# Antibody Fv variants against head decoration protein D

Target, head decoration protein D: MKTEFSVLNISAGSEPLPTMTGHIAAGQGQLAARTPLMLGADASAGKLVKWDGTAGTAVTMTVGAVDATTAKTAPVHKSGCINAAAVAWPETVLTMEAKRAGFLGSPISIEEVK

Starting Fv, with heavy (HC) and light (LC) chains each numbered sequentially: VH: QVQLQESGPGLVKPSETLSLTCTVSGFSLKGYNWHWVRQAPGKGLEWLGVIFQRGNTLYNTPFTSRLTISVDTSKNQFSLKLSSVTAADTAVYYCARRRRPGFDHWGQGTLVTVSS VL: EIVLTQSPDFQSVTPKEKVTITCRASQSVGRNLHWYQQKPDQSPKLLIKHASTLESGIPSRFSGSGSGTDFTLTINSLEAEDAATYYCQQDASFPLTFGQGTKLEIK

Predicted starting complex, target first:
């Protein structure tokens, strides 16, 4: 049986996907590429943590995989339209509406590529 | 330390515009999403809308044509305008903050009565 | 729009007893469901966030459980000061919605 790895287009728009340096809090564990992130609170104030599915609070996502067992500096997406199929969504976020809603208020938009 | 306080007229005539301001002290408006929630007397809580940290807004469906939420960062305030009010808009109006799960800070609320 | 339905609407309870309040969502909200306490003439106060996490300063007799569509707020050994109206609220999807409320009174 032939196994093929399809290259998934990360972008859902025509513009480049700019990146920036993200400061990710300790205790986030292994983060896959394009894991949504939100701003931390309390001990994690000023740092990024895994997005928990809360509407309107996702601010960025990882570019590549990151081991954030300890605090890490890593590339994150600054803005752009990102293909929903390329994102490592929390298991509880199931609909395109919830996926788009997560990033309302951020410079990132989420769309399906067809 | 973070305090929210609603202010504005307590009485508004039908068909006029209800206008409220939330003054935030102890913290900057930047970095948070700012919400309005209301509660008709003896009734439950109703979410009205949000202004996001980028300045874009989202309104609950029944209010999309009547509601405007805006921010004045120089005064550390955000505001609500609700046009064409009726008696059904009589309620206690709360401003609230949400950055993480849940509304963690609320104003004390201000009653607005819509009456001739 | 996600409708949250609480049960019961009203309950008269004896101090020291266990109280259970339920919230059912019309669609899955994952764990993005929160509980508030509101006493007369006061603002709502966040009790439980993210289904089961107790907000700082809230007595340990309060607990929350559930995921998806079915959620429970429990008060183990009710105190007189717990007489209030309790609301569930979801922030998984816009518009944000609240349950209709559950009023607890002391017998």
């Amino acid at each position: 049986m032939k196994t093929e790895f399809s290259v998934l287009n990360i972008s859902a728009g025509s513009e480049p996907l700019p990146t920036m340096t993200g400061h990710i809090a300790a205790g986030q564990g292994q983060l896959a590429a394009r894991t949504p992130l939100m701003l931390g609170a309390d001990a994690s104030a000023g740092k990024l943590v895994k997005w928990d599915g809360t509407a309107g609070t996702a601010v960025t996502m990882t570019v590549g995989a990151v081991d954030a067992t300890t605090a890490k500096t890593a590339p994150v997406h600054k803005s752009g339209c990102i293909n929903a199929a390329a994102v490592a969504w929390p298991e509880t976020v199931l609909t395109m509406e919830a996926k788009r809603a997560g990033f309302l208020g951020s410079p990132i938009s989420i769309e399906e590529v067809k | 330390q973070v305090q929210l306080q609603e202010s504005g007229p307590g009485l508004v005539k039908p068909s006029e515009t209800l206008s409220l301001t939330c003054t935030v002290s102890g913290f900057s408006l930047k970095g948070y999403n700012w919400h309005w929630v209301r509660q008709a007397p003896g009734k439950g809580l109703e979410w009205l809308g949000v202004i996001f940290q980028r300045g874009n807004t989202l309104y609950n469906t029944p209010f999309t044509s009547r509601l405007t939420i805006s921010v004045d960062t120089s005064k550390n305030q955000f505001s609500l305008k609700l046009s064409s009010v009726t008696a059904a808009d009589t309620a206690v109006y709360y401003c609230a903050r949400r950055r993480r799960p849940g509304f963690d800070h609320w104003g004390q609320g201000t009653l607005v009565t819509v009456s001739s | 729009e996600i409708v949250l339905t609480q049960s019961p609407d009203f309950q008269s309870v004896t101090p020291k007893e266990k109280v259970t309040i339920t919230c059912r969502a019309s669609q899955s909200v994952g764990r993005n469901l929160h509980w508030y306490q509101q006493k007369p003439d006061q603002s709502p106060k966040l009790l439980i966030k993210h289904a089961s996490t107790l907000e700082s300063g809230i007595p340990s007799r309060f607990s929350g459980s559930g995921s998806g569509t079915d959620f429970t707020l429990t008060i183990n050994s009710l105190e007189a000061e717990d007489a209030a109206t309790y609301y569930c609220q979801q922030d998984a999807s816009f518009p944000l919605t609240f349950g209709q409320g559950t009023k607890l009174e002391i017998k």

All structures and binding effects described here were computed and should not be taken as measurements.

## HC R54K, LC N32D and LC F94L

The variant with HC R54K, LC N32D and LC F94L was predicted to bind worse than the starting design. Originally, HC Arg54 lay against target Gly105 through Pro107 and hydrogen-bonded to the Ser106 backbone. LC Asn32 bonded to target Gly53 and Thr54, and LC Phe94 covered a largely nonpolar patch. The variant could not be placed reliably, and the three effects could not be separated.

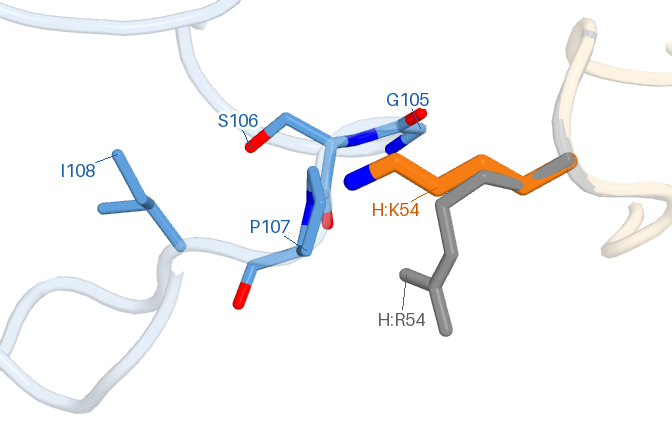
HC R54K overlaid on the earlier pose, with the old side chain gray, the new one orange and target Gly105 through Ile108 blue. Dashes in these pictures mark polar contacts in a single prediction; some don't hold up in repeat predictions, and the text doesn't count them.

## LC N32D

LC N32D alone showed a loss in predicted affinity against the start. LC Asn32 had hydrogen-bonded to target Thr54 and the Gly53 backbone. Aspartate has a similar shape but lacks the amide donor, and its charge may have been repelled by nearby target Asp52. No dependable pose was available to confirm this.

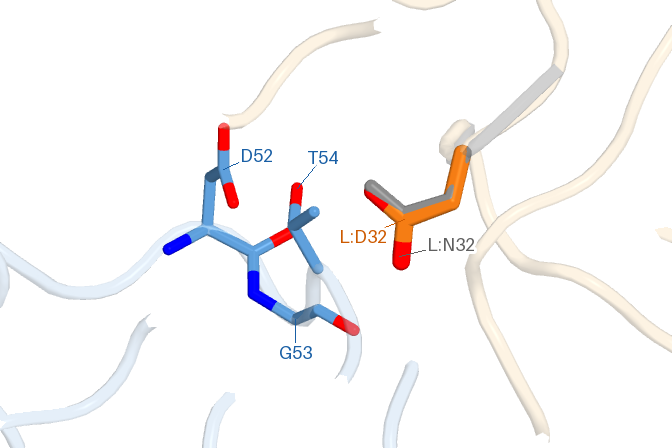
LC N32D overlaid on the earlier pose, beside target Asp52, Gly53 and Thr54.

## LC F94L

With only LC F94L introduced, computed affinity fell. The phenylalanine ring had rested on target Ala55, Gly56, Ala101 and Leu104. The new geometry was uncertain, but since leucine is also hydrophobic, the patch probably needed the ring's broad, flat surface.

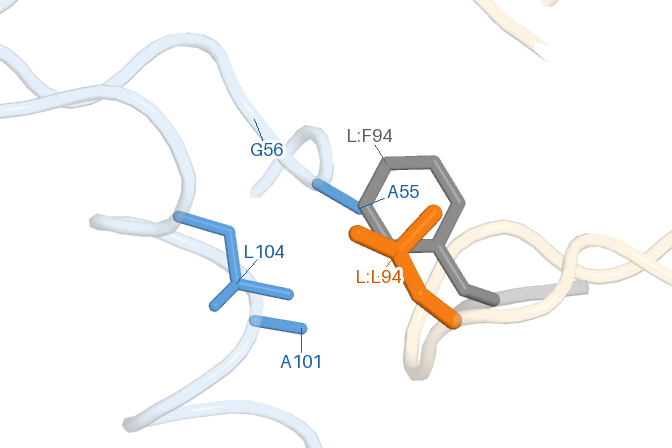
LC F94L with target Ala55, Gly56, Ala101 and Leu104.

## HC R100Y and LC D91S

Together, HC R100Y and LC D91S compromised predicted affinity. HC Arg100 had leaned on target Ala41, while LC Asp91 sat against target Thr54 and shared a backbone hydrogen bond with Ala55. Serine could in principle keep that bond, so altered packing or charge at either position was a plausible cause, though no reliable pose emerged.

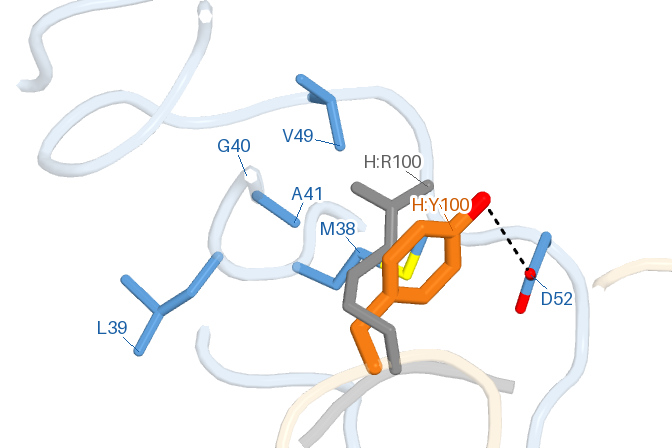
HC R100Y with target Met38 through Ala41, Val49 and Asp52.

## HC F52S and LC G30N

Following HC F52S and LC G30N, the modelled complex was less stable. HC Phe52 had covered target Leu104 and Gly105, whereas LC Gly30 only grazed target Thr92. Losing the aromatic contact seemed the likelier cause, but neither mutation was isolated and the binding mode was unresolved. The starting design remained the running best.

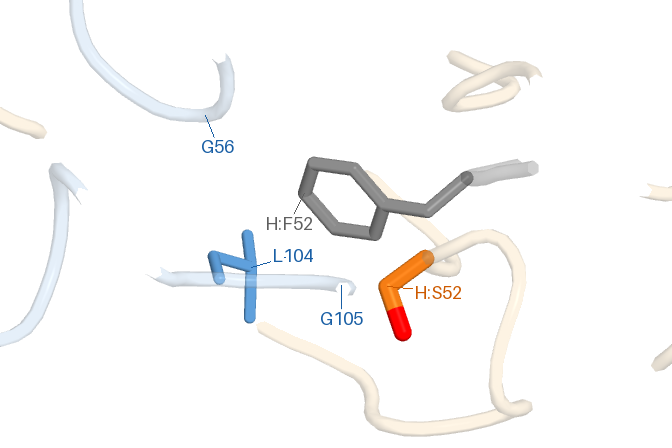
HC F52S with target Gly56, Leu104 and Gly105.

## HC N33S and LC S93L

With HC N33S and LC S93L, the binder was predicted to hold the target more firmly. HC Asn33 had hydrogen-bonded to the target Gly56 backbone, and its replacement made no lasting contact. LC Ser93 had only brushed target Ala55, but leucine reached the helical target residues Glu97 and Ala98. This added packing may have outweighed the lost bond. Both mutations entered the running best.

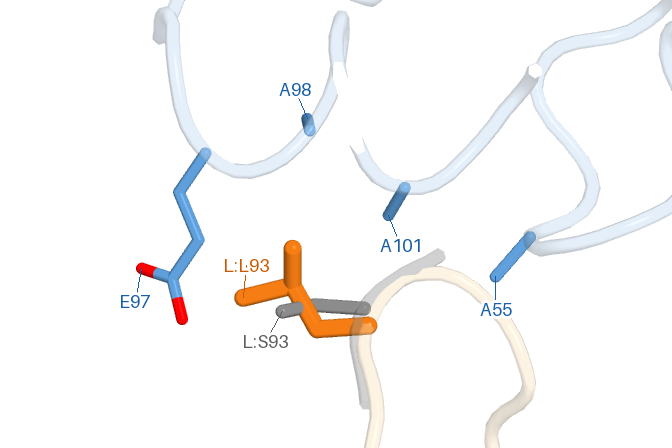
LC S93L with target Ala55, Glu97, Ala98 and Ala101.

## HC R99N

The HC R99N variant was predicted to bind better than the running best. HC Arg99 had lain against target Leu39 and bonded to the Gly40 backbone, whereas asparagine had no persistent target partner. The contacts therefore did not explain the gain. The mutation was carried forward.

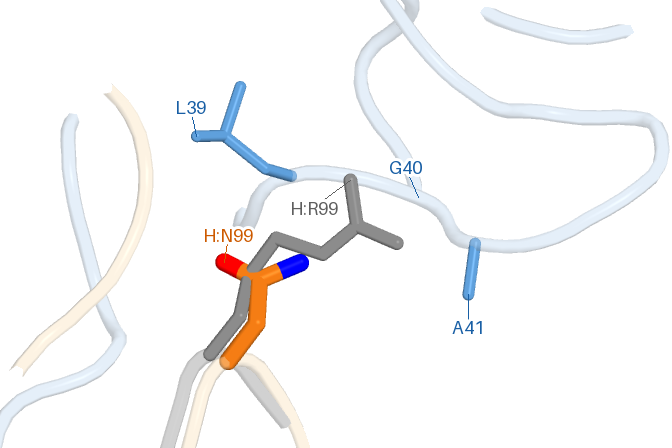
HC R99N with target Leu39, Gly40 and Ala41.

## HC R98I, HC R100S and LC F94K

Combining HC R98I, HC R100S and LC F94K brought a loss in computed affinity. The binder adopted a different pose. The bond from HC Arg98 to the target Ala55 backbone disappeared, with isoleucine only skimming target Leu104, and HC position 100 remained in marginal contact.

LC Lys94 bonded to the backbones of target Gly56 and Gly105 but lacked the ring's packing against Ala55 and Leu104. The new polar contacts apparently did not repay the combined losses.

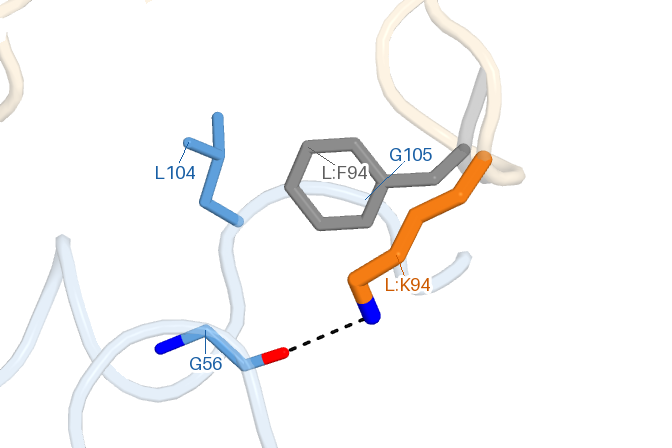
LC F94K with target Gly56, Leu104 and Gly105, the old binder overlaid on the new pose.

## HC N99R, LC G30Q and LC L93D

With HC N99R, LC G30Q and LC L93D introduced, predicted affinity fell sharply. The first mutation undid a favorable change, and the second enlarged a residue at the fringe, near target Thr92. The third replaced the leucine lying against target Glu97 and Ala98 with a carboxylate, which the glutamate may have repelled. The variant had no trustworthy pose, and the blame could not be apportioned.

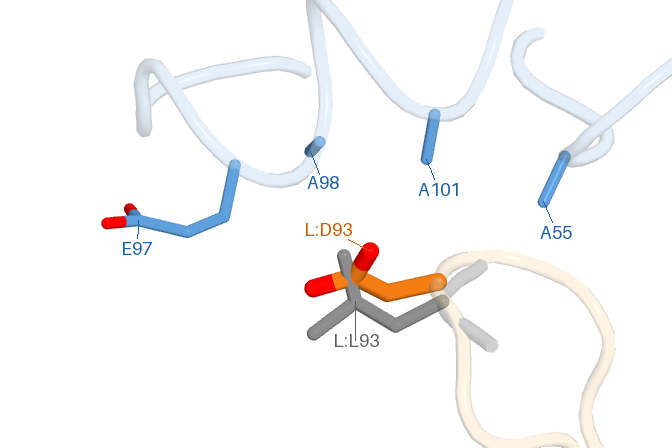
LC L93D with target Ala55, Glu97, Ala98 and Ala101.

## HC N99G, LC N32S and LC H50Y

Introduced together, HC N99G, LC N32S and LC H50Y left computed affinity about the same. HC position 99 still made no stable contact. LC Ser32 lost the hydrogen bond to target Thr54, while LC Tyr50 kept histidine's contact with target Asp52 and added a bond to its backbone. These changes may have cancelled out, and none was kept.

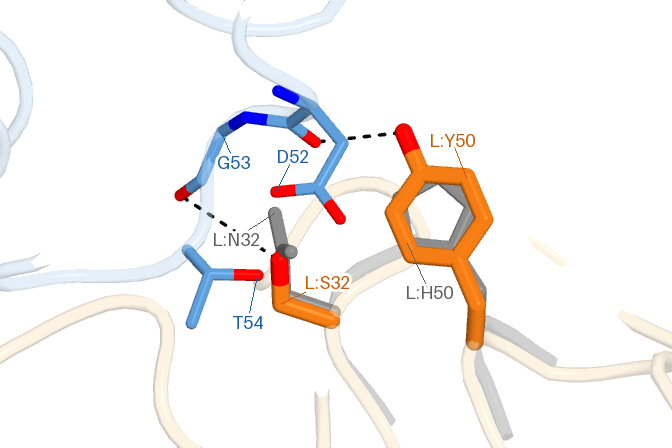
LC N32S and LC H50Y with target Asp52, Gly53 and Thr54.

## HC R54K, LC D91Y and LC F94L

Following HC R54K, LC D91Y and LC F94L, the complex was predicted to be far less stable. LC F94L had already been unfavorable alone. In addition, tyrosine may have crowded target Thr54 and Ala55, where LC Asp91 had fitted, and lysine may have covered target Ser106 and Pro107 less well than HC Arg54. The new contacts could not be established.

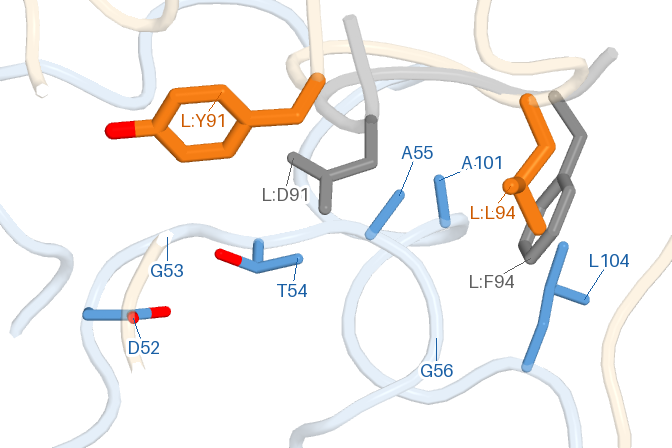
LC F94L and LC D91Y with target Asp52 through Gly56, Ala101 and Leu104.

## LC N32L

With LC N32L, the modelled binder held the target more firmly. Leucine exchanged the hydrogen bond to target Thr54 for packing against Gly53 and Thr54, and LC His50 gained a hydrogen bond to target Asp52. A donor at LC position 32 thus appeared dispensable, suggesting that aspartate had suffered mainly from its charge. This variant became the running best.

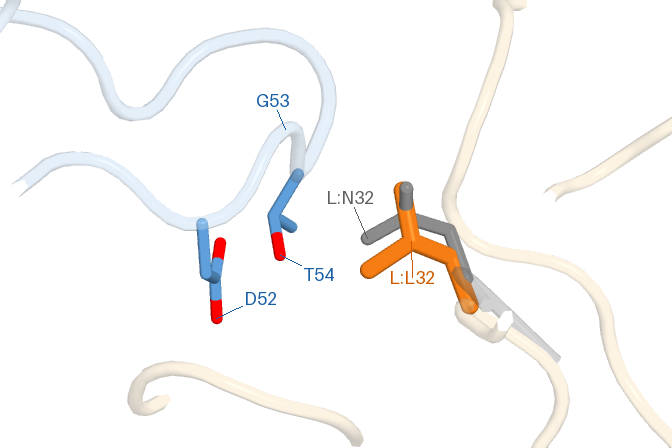
LC N32L with target Asp52, Gly53 and Thr54.

## LC D91N

The LC D91N variant was predicted to bind about as well as the running best. Asparagine preserved both the contact with target Thr54 and the backbone bond to Ala55, which suggested that size mattered more here than charge. LC Asp91 was retained.

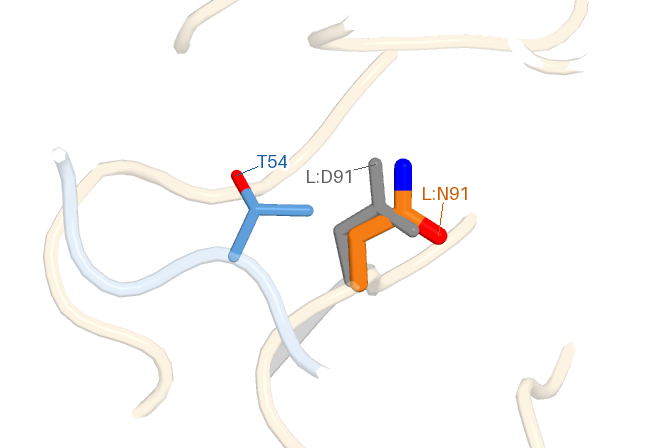
LC D91N with target Thr54.

## HC S33N, HC R98Q and HC P101A

The combination of HC S33N, R98Q and P101A gave a gain in predicted affinity. Restored HC Asn33 again bonded to the target Gly56 backbone. HC Gln98 lost arginine's bond to the target Ala55 backbone and made only glancing contacts, while HC Ala101, like the proline before it, lightly touched target Thr54.

Elsewhere, HC Asn56 gained a bond to the target Leu104 backbone, and HC Arg100 traded a bond to the target Leu39 backbone for packing against Gly40 and Ala41. Removing proline may have let CDR-H3 resettle, but no single mutation could be credited. All three were carried forward.

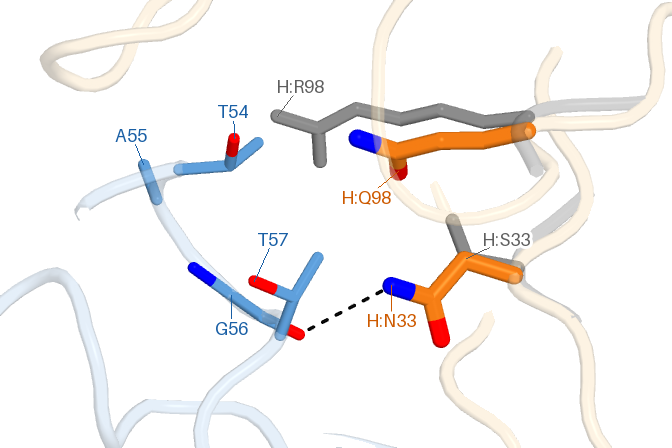
HC R98Q and HC S33N with target Thr54 through Thr57.

## HC G31F, HC R100Y and LC L32F

With HC G31F, HC R100Y and LC L32F introduced, computed affinity fell. HC Phe31, like glycine, scarcely reached target Leu39. HC Tyr100 kept target Met38 and Ala41, lost Gly40 and gained a backbone-mediated bond to Thr54. LC Phe32 extended its reach to target Asp52 and Thr92, and HC Arg54 picked up target Gly105. These broader contacts did not readily explain the loss, and the mutations were dropped.

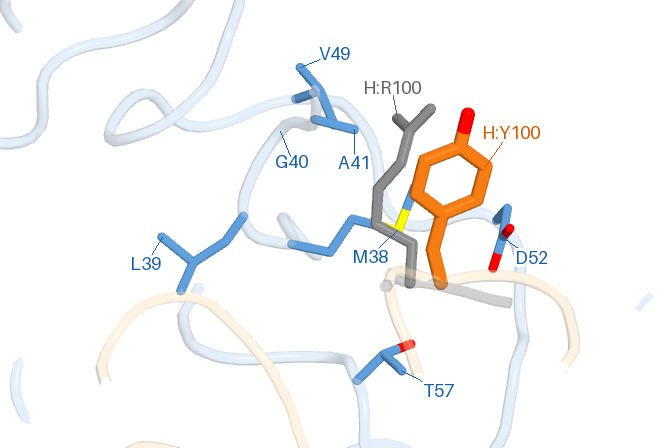
HC R100Y with target Met38 through Ala41, Val49, Asp52 and Thr57.

## Overall best design

The overall best carried HC R98Q, R99N and P101A with LC N32L and S93L. It was predicted to bind far better than the start, with a confidently modelled interface.

Final sequence: VH: QVQLQESGPGLVKPSETLSLTCTVSGFSLKGYNWHWVRQAPGKGLEWLGVIFQRGNTLYNTPFTSRLTISVDTSKNQFSLKLSSVTAADTAVYYCARQNRAGFDHWGQGTLVTVSS VL: EIVLTQSPDFQSVTPKEKVTITCRASQSVGRLLHWYQQKPDQSPKLLIKHASTLESGIPSRFSGSGSGTDFTLTINSLEAEDAATYYCQQDALFPLTFGQGTKLEIK

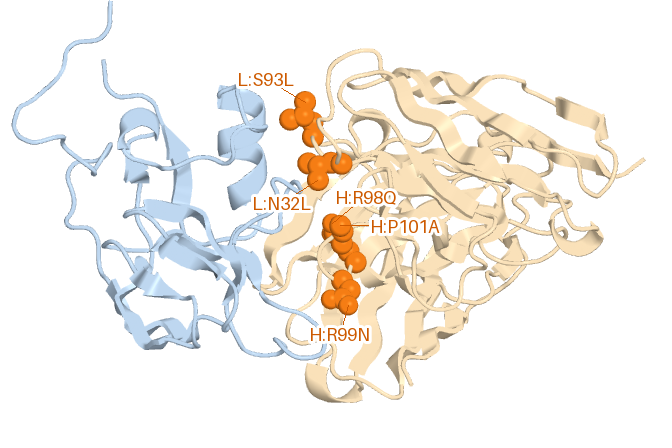
The final complex, with the target pale blue, the binder pale orange and side chains that differ from the start as orange spheres.

## What the predictions favored

The predictions favored hydrophobic coverage: aromatic HC Phe52 and LC Phe94 around target Gly56 and Leu104, LC Leu32 on target Gly53 and Thr54, and probably LC Leu93 on target Glu97 and Ala98. Long arginine side chains added packing, HC Arg54 on target Ser106 and Pro107, and HC Arg100 on target Met38, Gly40 and Ala41.

Compact polar residues supplied the hydrogen bonds. HC Asn33, HC Asn56 and aspartate or asparagine at LC 91 engaged the target backbone, while LC His50 engaged target Asp52.

The clearest things to avoid were aspartate at LC 32, leucine at LC 94 and arginine at HC 99. Serine at HC 52, tyrosine at HC 100, serine or tyrosine at LC 91 and aspartate at LC 93 were also suspect, though they appeared only alongside other mutations.